# Designing a minibinder against hydrogenase maturation factor HypA

The target is HypA from Planctomycetales: MHEMSLVQSLLGQVEALMREQQAESVVSIRVSVGRFSGVEPELFRSGYDTVVGLTPVRGAELELVDVPLESRCRACGRRFVHEQFRFECPSCRSRELDVERGEELILDSVTLEQAEESAVG

The starting binder is: SKKKVYPFKVPLYKDEQGLPEEELIELILRRAAEQFKQVTGIRVEIEVLEMIVKPEENETLIRAILHLPDGRRIPVRIQLLRLSPGLVAVVISQ

The two are predicted to dock like this:
């Protein structure tokens, strides 16, 4: 399953962050799922739920955020969110567009906890 | 007792990537605060106390105070690491 390989990649990134920050546990993970990323959010979540308990990331809440397709018009500079299947600038109707968001799955943030018993003032 | 660490990834648009460093850092911190609010539900204002810019390491180290809406002031360390022209890793830790 393509979503499962992405889940394993995500968990690898989170585990690397745990090591870098010497974290004891992960509280939560926020992932943006682009509408045009080719990722089915329910399959991604199902894959995550299937494997996360076998990793140091177990117990972490997963938040998936739906990200619509967003572009910048090269002709007039307007940034906009695409409506339905319209691929033209809503201000000037140019089709010269740069897509800026909505095509990727992105790890946005991770909340970690560290074990630190004694606070040094 | 446990403390939380908040690593974020903050994207930069192409027209922002060449901003003067002071403006760029301010923009990055503002976006990190927005992401912090999305994760924690808490709107914070970041007061920078000290900043060490290491441009050859693509790194900035910041000592700051988070001002919470309830009046609490939480000292934090913030690390910025430029991963690419369009992406900055930000780590906020107590």
């Amino acid at each position: 399953m393509h979503e499962m390989s992405l889940v394993q990649s995500l968990l690898g990134q989170v585990e690397a962050l745990m090591r870098e920050q010497q974290a004891e546990s992960v509280v939560s993970i926020r992932v943006s799922v682009g509408r045009f990323s080719g990722v089915e959010p329910e399959l991604f979540r199902s894959g995550y739920d299937t494997v996360v308990g076998l990793t140091p990331v177990r117990g972490a809440e997963l938040e998936l955020v739906d990200v619509p397709l967003e572009s910048r018009c090269r002709a007039c500079g307007r940034r906009f969110v695409h409506e339905q299947f319209r691929f033209e600038c809503p201000s000037c109707r140019s089709r010269e567009l740069d897509v800026e968001r909505g095509e990727e799955l992105i790890l946005d943030s991770v909340t970690l906890e560290q074990a630190e018993e004694s606070a040094v003032g | 007792s446990k403390k939380k660490v908040y690593p974020f990834k903050v994207p930069l648009y192409k027209d922002e990537q060449g901003l003067p460093e002071e403006e760029l850092i301010e923009l990055i911190l503002r976006r990190a605060a927005e992401q912090f609010k999305q994760v924690t539900g808490i709107r914070v204002e970041i007061e920078v106390l000290e900043m060490i810019v290491k441009p050859e390491e693509n790194e900035t180290l910041i000592r700051a105070i988070l001002h919470l809406p309830d009046g609490r002031r939480i000292p934090v360390r913030i690390q910025l690491l430029r991963l690419s022209p369009g992406l900055v890793a930000v780590v906020i830790s107590q």

All structures and changes in binding described here are computed predictions, not measurements.

## 1. Gln38→Glu

Taken on its own, Gln38→Glu is predicted to favor binding strongly. This position in the binder's first helix lies against the target's Arg30. Glutamine hydrogen-bonds to the arginine, whereas the similarly shaped but negatively charged glutamate forms a salt bridge. The new pairing may contribute to the gain, which comes despite lost contacts with the target's Glu113 and Arg101. This candidate becomes the current lead.

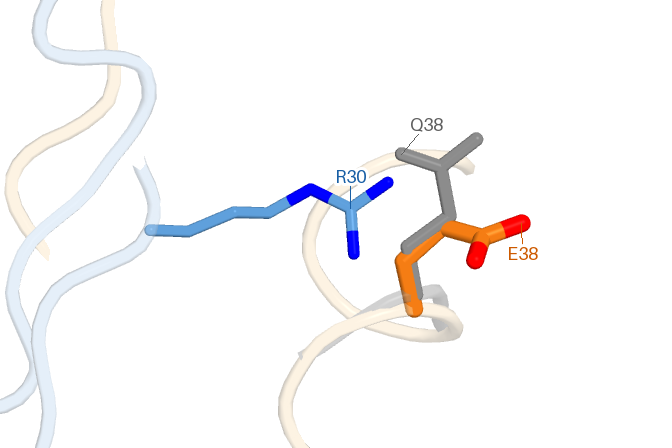
Gln38→Glu beside Arg30, with the old side chain in gray, the new one in orange and target residues in blue. Dashes in these pictures mark polar contacts in a single prediction; some don't hold up in repeat predictions, and the text doesn't count them.

## 2. Val91→Ala

Introduce Val91→Ala and the prediction is a steep decline in binding. Val91, in the binder's fifth strand, only grazes the target's Gln21, and with alanine no reliable bound arrangement emerges. So slight a contact hardly explains the loss, and the larger valine may instead support the binder's own fold. Valine stays.

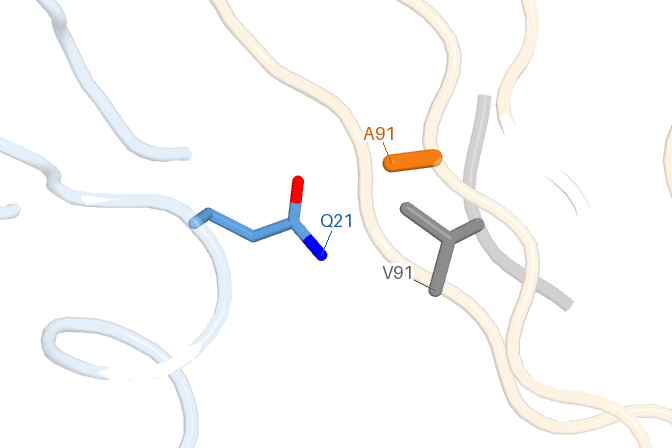
Val91→Ala near the target's Gln21.

## 3. Pro7→Val/Ala89→Arg

Against the current lead, Pro7→Val/Ala89→Arg wins by a wide margin on predicted affinity. Position 7 belongs to the binder's first strand, which pairs with a target strand through backbone hydrogen bonds. Valine keeps proline's backbone bond to the target's Val110 and its packing on Leu17, and generally suits a strand better. In the fifth strand, Ala89 has no lasting target contact, but arginine reaches the target's helix, lying against Leu17 and forming a salt bridge with Glu20. Either change could drive the gain, and both are carried forward.

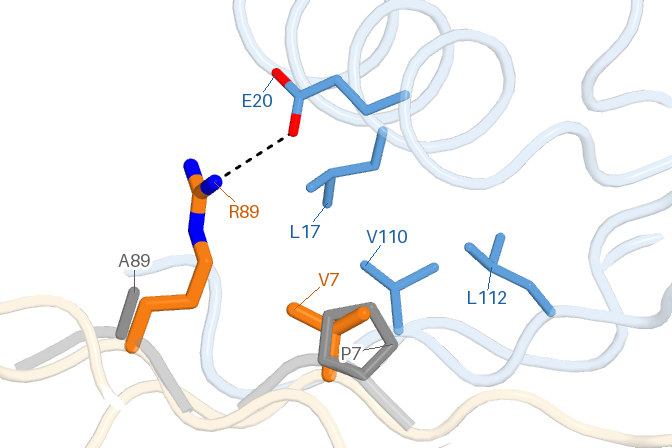
Pro7→Val/Ala89→Arg with the target's Leu17, Glu20, Val110 and Leu112.

## 4. Val5→Thr/Phe8→Trp

Taken together, Val5→Thr/Phe8→Trp appear to weaken predicted binding. In the first strand, Val5 packs against the target's Gln21 and Gln114. The more polar threonine trades the Gln114 packing for a hydrogen bond, while tryptophan rests on the target's Ser109 just as phenylalanine does. The binder's Glu38 also stops packing against Arg30. Lost packing is a plausible cause, but neither change can be singled out, and both are dropped.

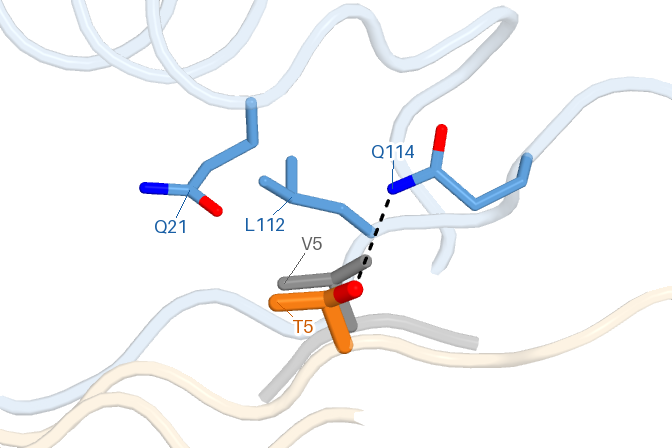
Val5→Thr with the target's Gln21, Leu112 and Gln114.

## 5. Leu12→Glu/Gln35→Lys

With Leu12→Glu/Gln35→Lys comes a sharp fall in computed binding. The loop residue Leu12 brushes the target's Arg101, and glutamate makes no lasting contact. In the first helix, Gln35 lightly touches the target's Asp108. Lysine there hydrogen-bonds to the target's Ser109 but brings a positive charge close to Arg30. Elsewhere, the binder gains some contacts near its N-terminus and loses others with the target's Gln13, Gln21 and Glu70. Repulsion may contribute, although the glutamate could also be responsible. Neither change is kept.

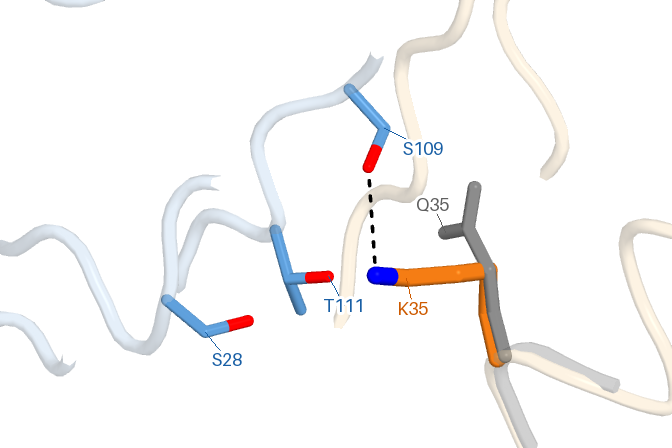
Gln35→Lys near the target's Ser28, Ser109 and Thr111, with the old binder superimposed on the new pose.

## 6. Val5→Met

The Val5→Met candidate loses to the current lead on predicted affinity. Methionine retains the backbone bond to the target's Leu112 and the contact with Gln21, but packs on Leu112 in place of Gln114. Threonine also gives up the Gln114 packing, which suggests that this site prefers a compact, branched, nonpolar side chain. Val5 remains.

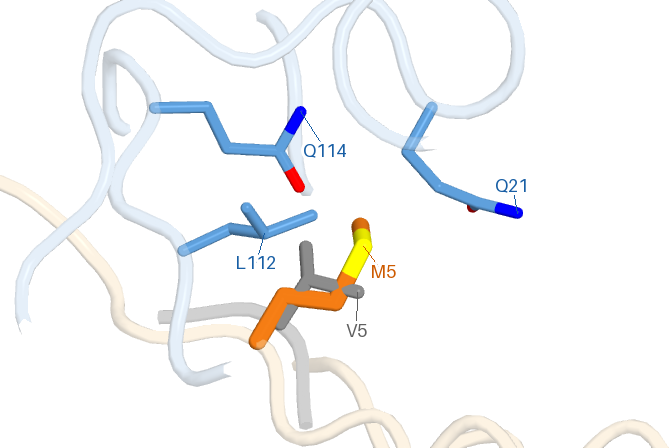
Val5→Met with the target's Gln21, Leu112 and Gln114.

## 7. Lys2→Tyr/Glu38→Tyr

As a pair, Lys2→Tyr/Glu38→Tyr appear neutral for predicted binding. In the N-terminal loop, Tyr2 replaces lysine's salt bridge to the target's Glu24 with a hydrogen bond and extends its packing to Gln114 and Ala115. Tyr38 gives up the salt bridge to the target's Arg30 but still lies against it, and also packs on and hydrogen-bonds to Glu63. Broader contact may offset the lost charge pairs. The current lead stands.

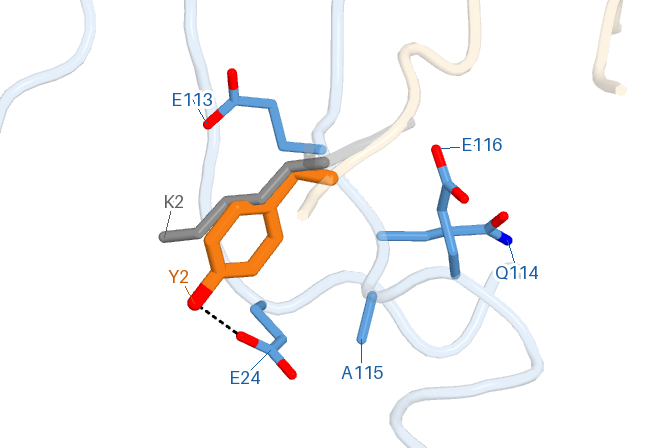
Lys2→Tyr with the target's Glu24, Glu113, Gln114, Ala115 and Glu116.

## 8. Ser1→Thr/Lys3→Ile

Introduce Ser1→Thr/Lys3→Ile and modelled binding drops steeply. In the current lead, Ser1 hydrogen-bonds to the target's Glu116, and Lys3, in the first strand, pairs its backbone with Gln114. In the candidate, the binder sits differently: Thr1 takes over the pairing with Gln114, and Ile3 pairs with Leu112. The strand appears to have slipped two residues along its partner, presumably into a poorer fit. Which change causes the slip is unresolved, and both are discarded.

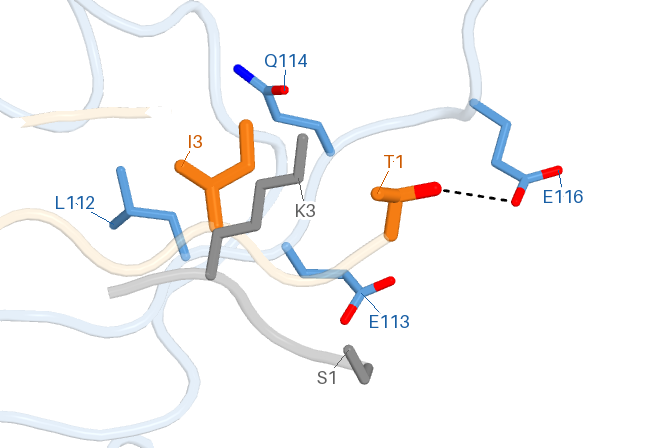
Ser1→Thr/Lys3→Ile with the target's Leu112, Glu113, Gln114 and Glu116, the old binder overlaid on the new pose.

## 9. Lys9→Phe

Against the current lead, Lys9→Phe wins clearly on predicted affinity. This first-strand position keeps its backbone bond to the target's Asp108. Lysine's hydrogen bond to Gln13 disappears, and the phenyl ring packs against the target's Leu17, Leu107 and Asp108. Covering the leucines with a nonpolar ring is probably worth more than the polar contact it replaces. This candidate becomes the current lead.

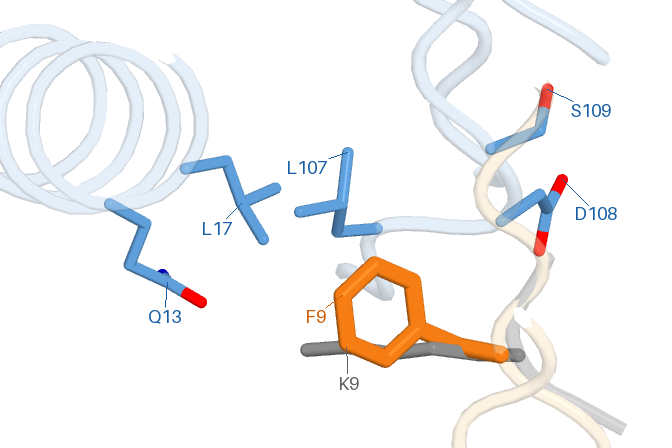
Lys9→Phe among the target's Gln13, Leu17, Leu107, Asp108 and Ser109.

## 10. Ser1→Ala/Phe8→Leu

Taken together, Ser1→Ala/Phe8→Leu appear to leave computed binding about the same. Ala1 preserves the hydrogen bond to the target's Glu116, which uses the binder's backbone. Leu8 only skims the target's Asp108 and Ser109, where phenylalanine packs against Ser109. Neither original side chain seems essential, but the pair offers no advantage and is not adopted.

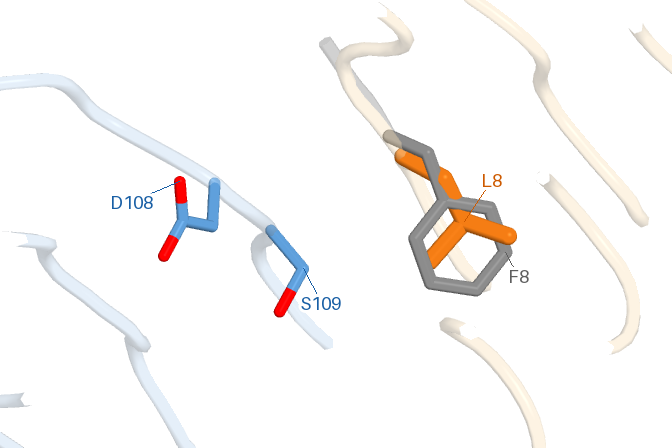
Phe8→Leu beside the target's Asp108 and Ser109.

## 11. Glu38→Ile

Introduce Glu38→Ile and the prediction shows no real shift in binding. Isoleucine packs against the target's Arg30 without a salt bridge. As the tyrosine candidate also suggests, a negative charge is dispensable here, at least in these later designs. Nonpolar contact with the arginine may compensate, so charge alone is an incomplete account of glutamate's advantage over glutamine. Glu38 is retained.

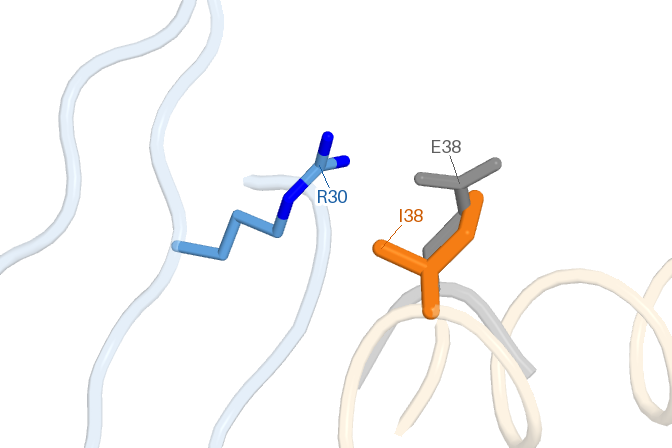
Glu38→Ile against the target's Arg30.

## 12. Ser1→Asp

The Ser1→Asp candidate ties with the current lead on predicted affinity. Aspartate loses the backbone hydrogen bond to the target's Glu116 and places a like charge near it. A flexible chain end can probably accommodate such a mismatch at little cost. Ser1 stays.

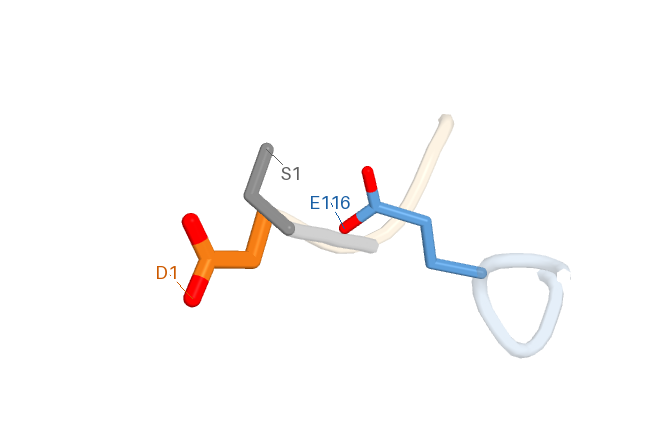
Ser1→Asp near the target's Glu116.

## 13. Tyr6→Phe

On its own, Tyr6→Phe appears neutral for modelled binding. Both rings pack from the first strand onto the target's Thr111, so the tyrosine hydroxyl seems to add little. The current lead is unchanged.

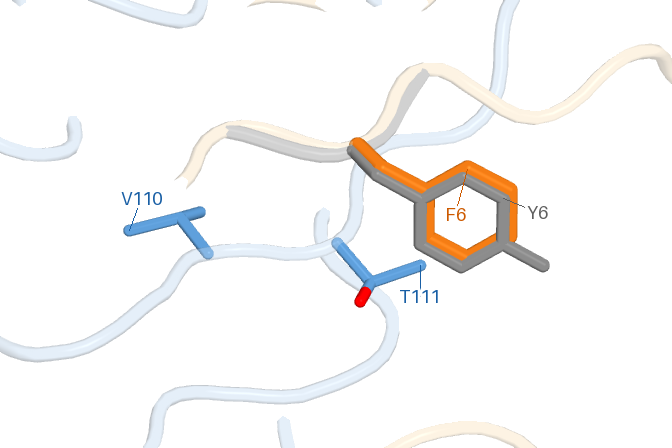
Tyr6→Phe with the target's Val110 and Thr111.

## 14. Lys4→Trp

With Lys4→Trp, predicted binding barely moves. Lys4, in the first strand, makes only glancing contact with the target's Val27, Thr111, Leu112 and Glu113, and tryptophan merely brushes the last two. A large ring evidently gains little without a surface to settle against. Lysine is kept.

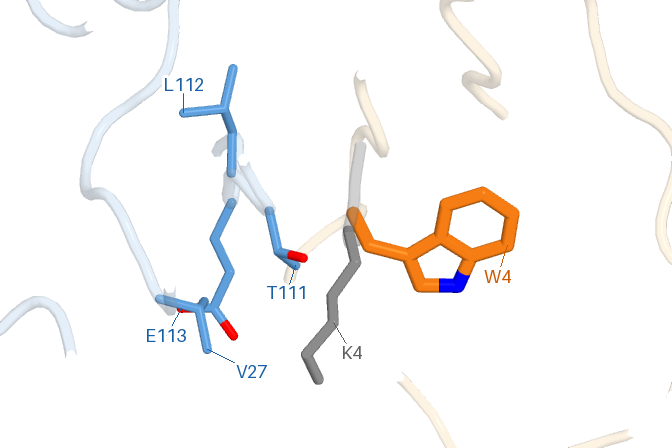
Lys4→Trp near the target's Val27, Thr111, Leu112 and Glu113.

## 15. Asp15→Glu/Asn58→Gly

Against the current lead, Asp15→Glu/Asn58→Gly draws level on computed affinity. At loop position 15, both acids form a salt bridge with the target's Arg79, although the longer glutamate also approaches the like charge of Glu100. Position 58, in the third strand, has no lasting target contact with either residue. The preserved bridge is consistent with the tie, and neither change is carried forward.

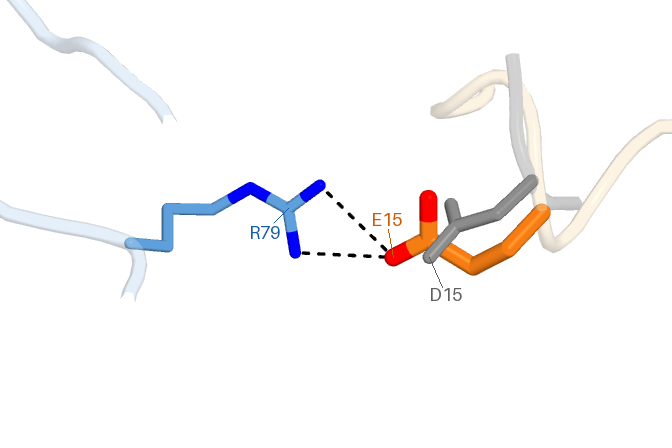
Asp15→Glu beside the target's Arg79.

## 16. Val7→Met

Taken alone, Val7→Met appears to make little difference to predicted binding. Methionine keeps valine's contacts with the target's Leu17 and Val110 and reaches Gln21 and Leu112 as well. Meanwhile, the binder's Arg89 ceases to pack on Leu17, so gain and loss may cancel. Val7 remains.

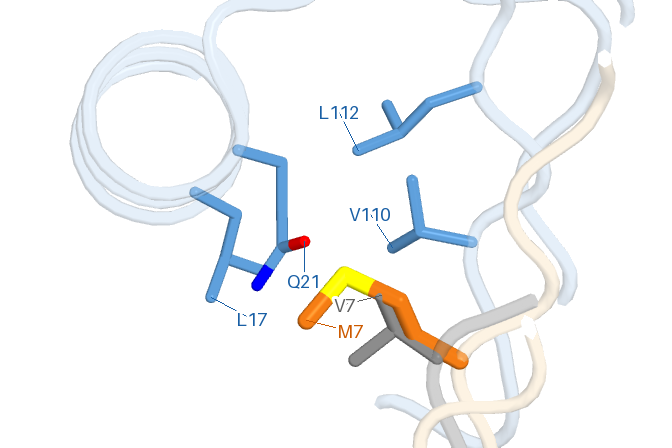
Val7→Met among the target's Leu17, Gln21, Val110 and Leu112.

## 17. Phe9→Trp/Pro11→Asn

Introduce Phe9→Trp/Pro11→Asn and binding is expected to stay much the same. Tryptophan keeps the contacts with the target's Leu107 and Asp108 and adds Ser109 and Val110, but both it and the binder's Arg89 lose their packing on Leu17. Farther along the first strand, Asn11 exchanges proline's packing on the target's Arg101 for a backbone hydrogen bond. Contacts seem to be redistributed without net benefit, and neither change is adopted.

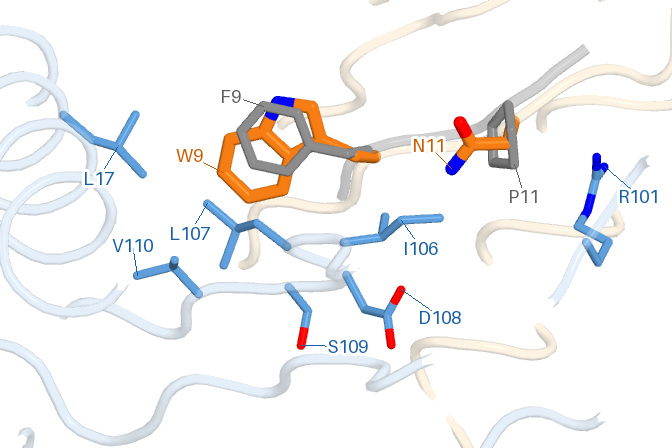
Phe9→Trp/Pro11→Asn with the target's Leu17, Arg101 and the stretch from Ile106 to Val110.

## The final design

The best design overall is candidate 9, which carries Pro7→Val/Lys9→Phe/Gln38→Glu/Ala89→Arg. Its interface is modelled with confidence, and it is predicted to bind far better than the starting binder.

Its sequence is: SKKKVYVFFVPLYKDEQGLPEEELIELILRRAAEQFKEVTGIRVEIEVLEMIVKPEENETLIRAILHLPDGRRIPVRIQLLRLSPGLVRVVISQ

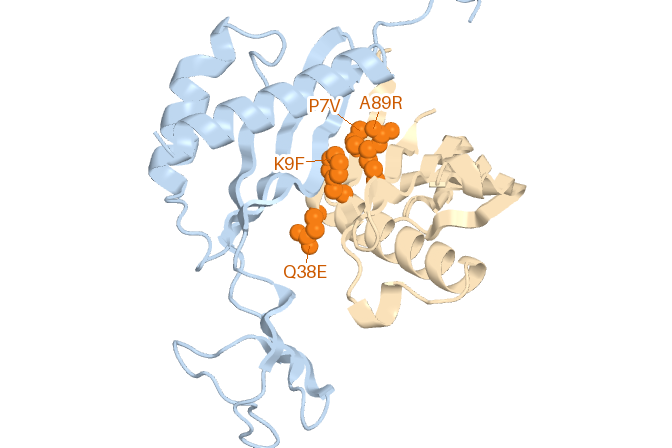
The final complex, with the target in pale blue, the binder in pale orange and side chains that differ from the start as orange spheres.

## What HypA wants from a binder

The predictions favor a paired strand in which binder positions 3, 5, 7 and 9 bond to the backbone of the target's Gln114, Leu112, Val110 and Asp108, respectively. Along it, they favor valine at 5, a nonpolar residue such as valine or methionine at 7, and an aromatic ring at 9, where phenylalanine covers the target's Leu17 and Leu107.

Around this strand, the favored design places Arg89 against the target's Leu17 and Glu20, Tyr13 against Arg79, Glu100 and Arg101, and an acid at position 15 beside Arg79. Position 38 lies against the target's Arg30, where glutamate outperforms glutamine and isoleucine matches glutamate. Binder positions 1, 4, 6 and 8 tolerate some variation.

The predictions disfavor shrinking the binder's Val91 or lengthening its Val5. Paired changes also counsel caution over a polar residue at 5, a positive charge near the target's Arg30, and N-terminal changes that shift the strand pairing. Additional contacts alone do not ensure stronger predicted binding.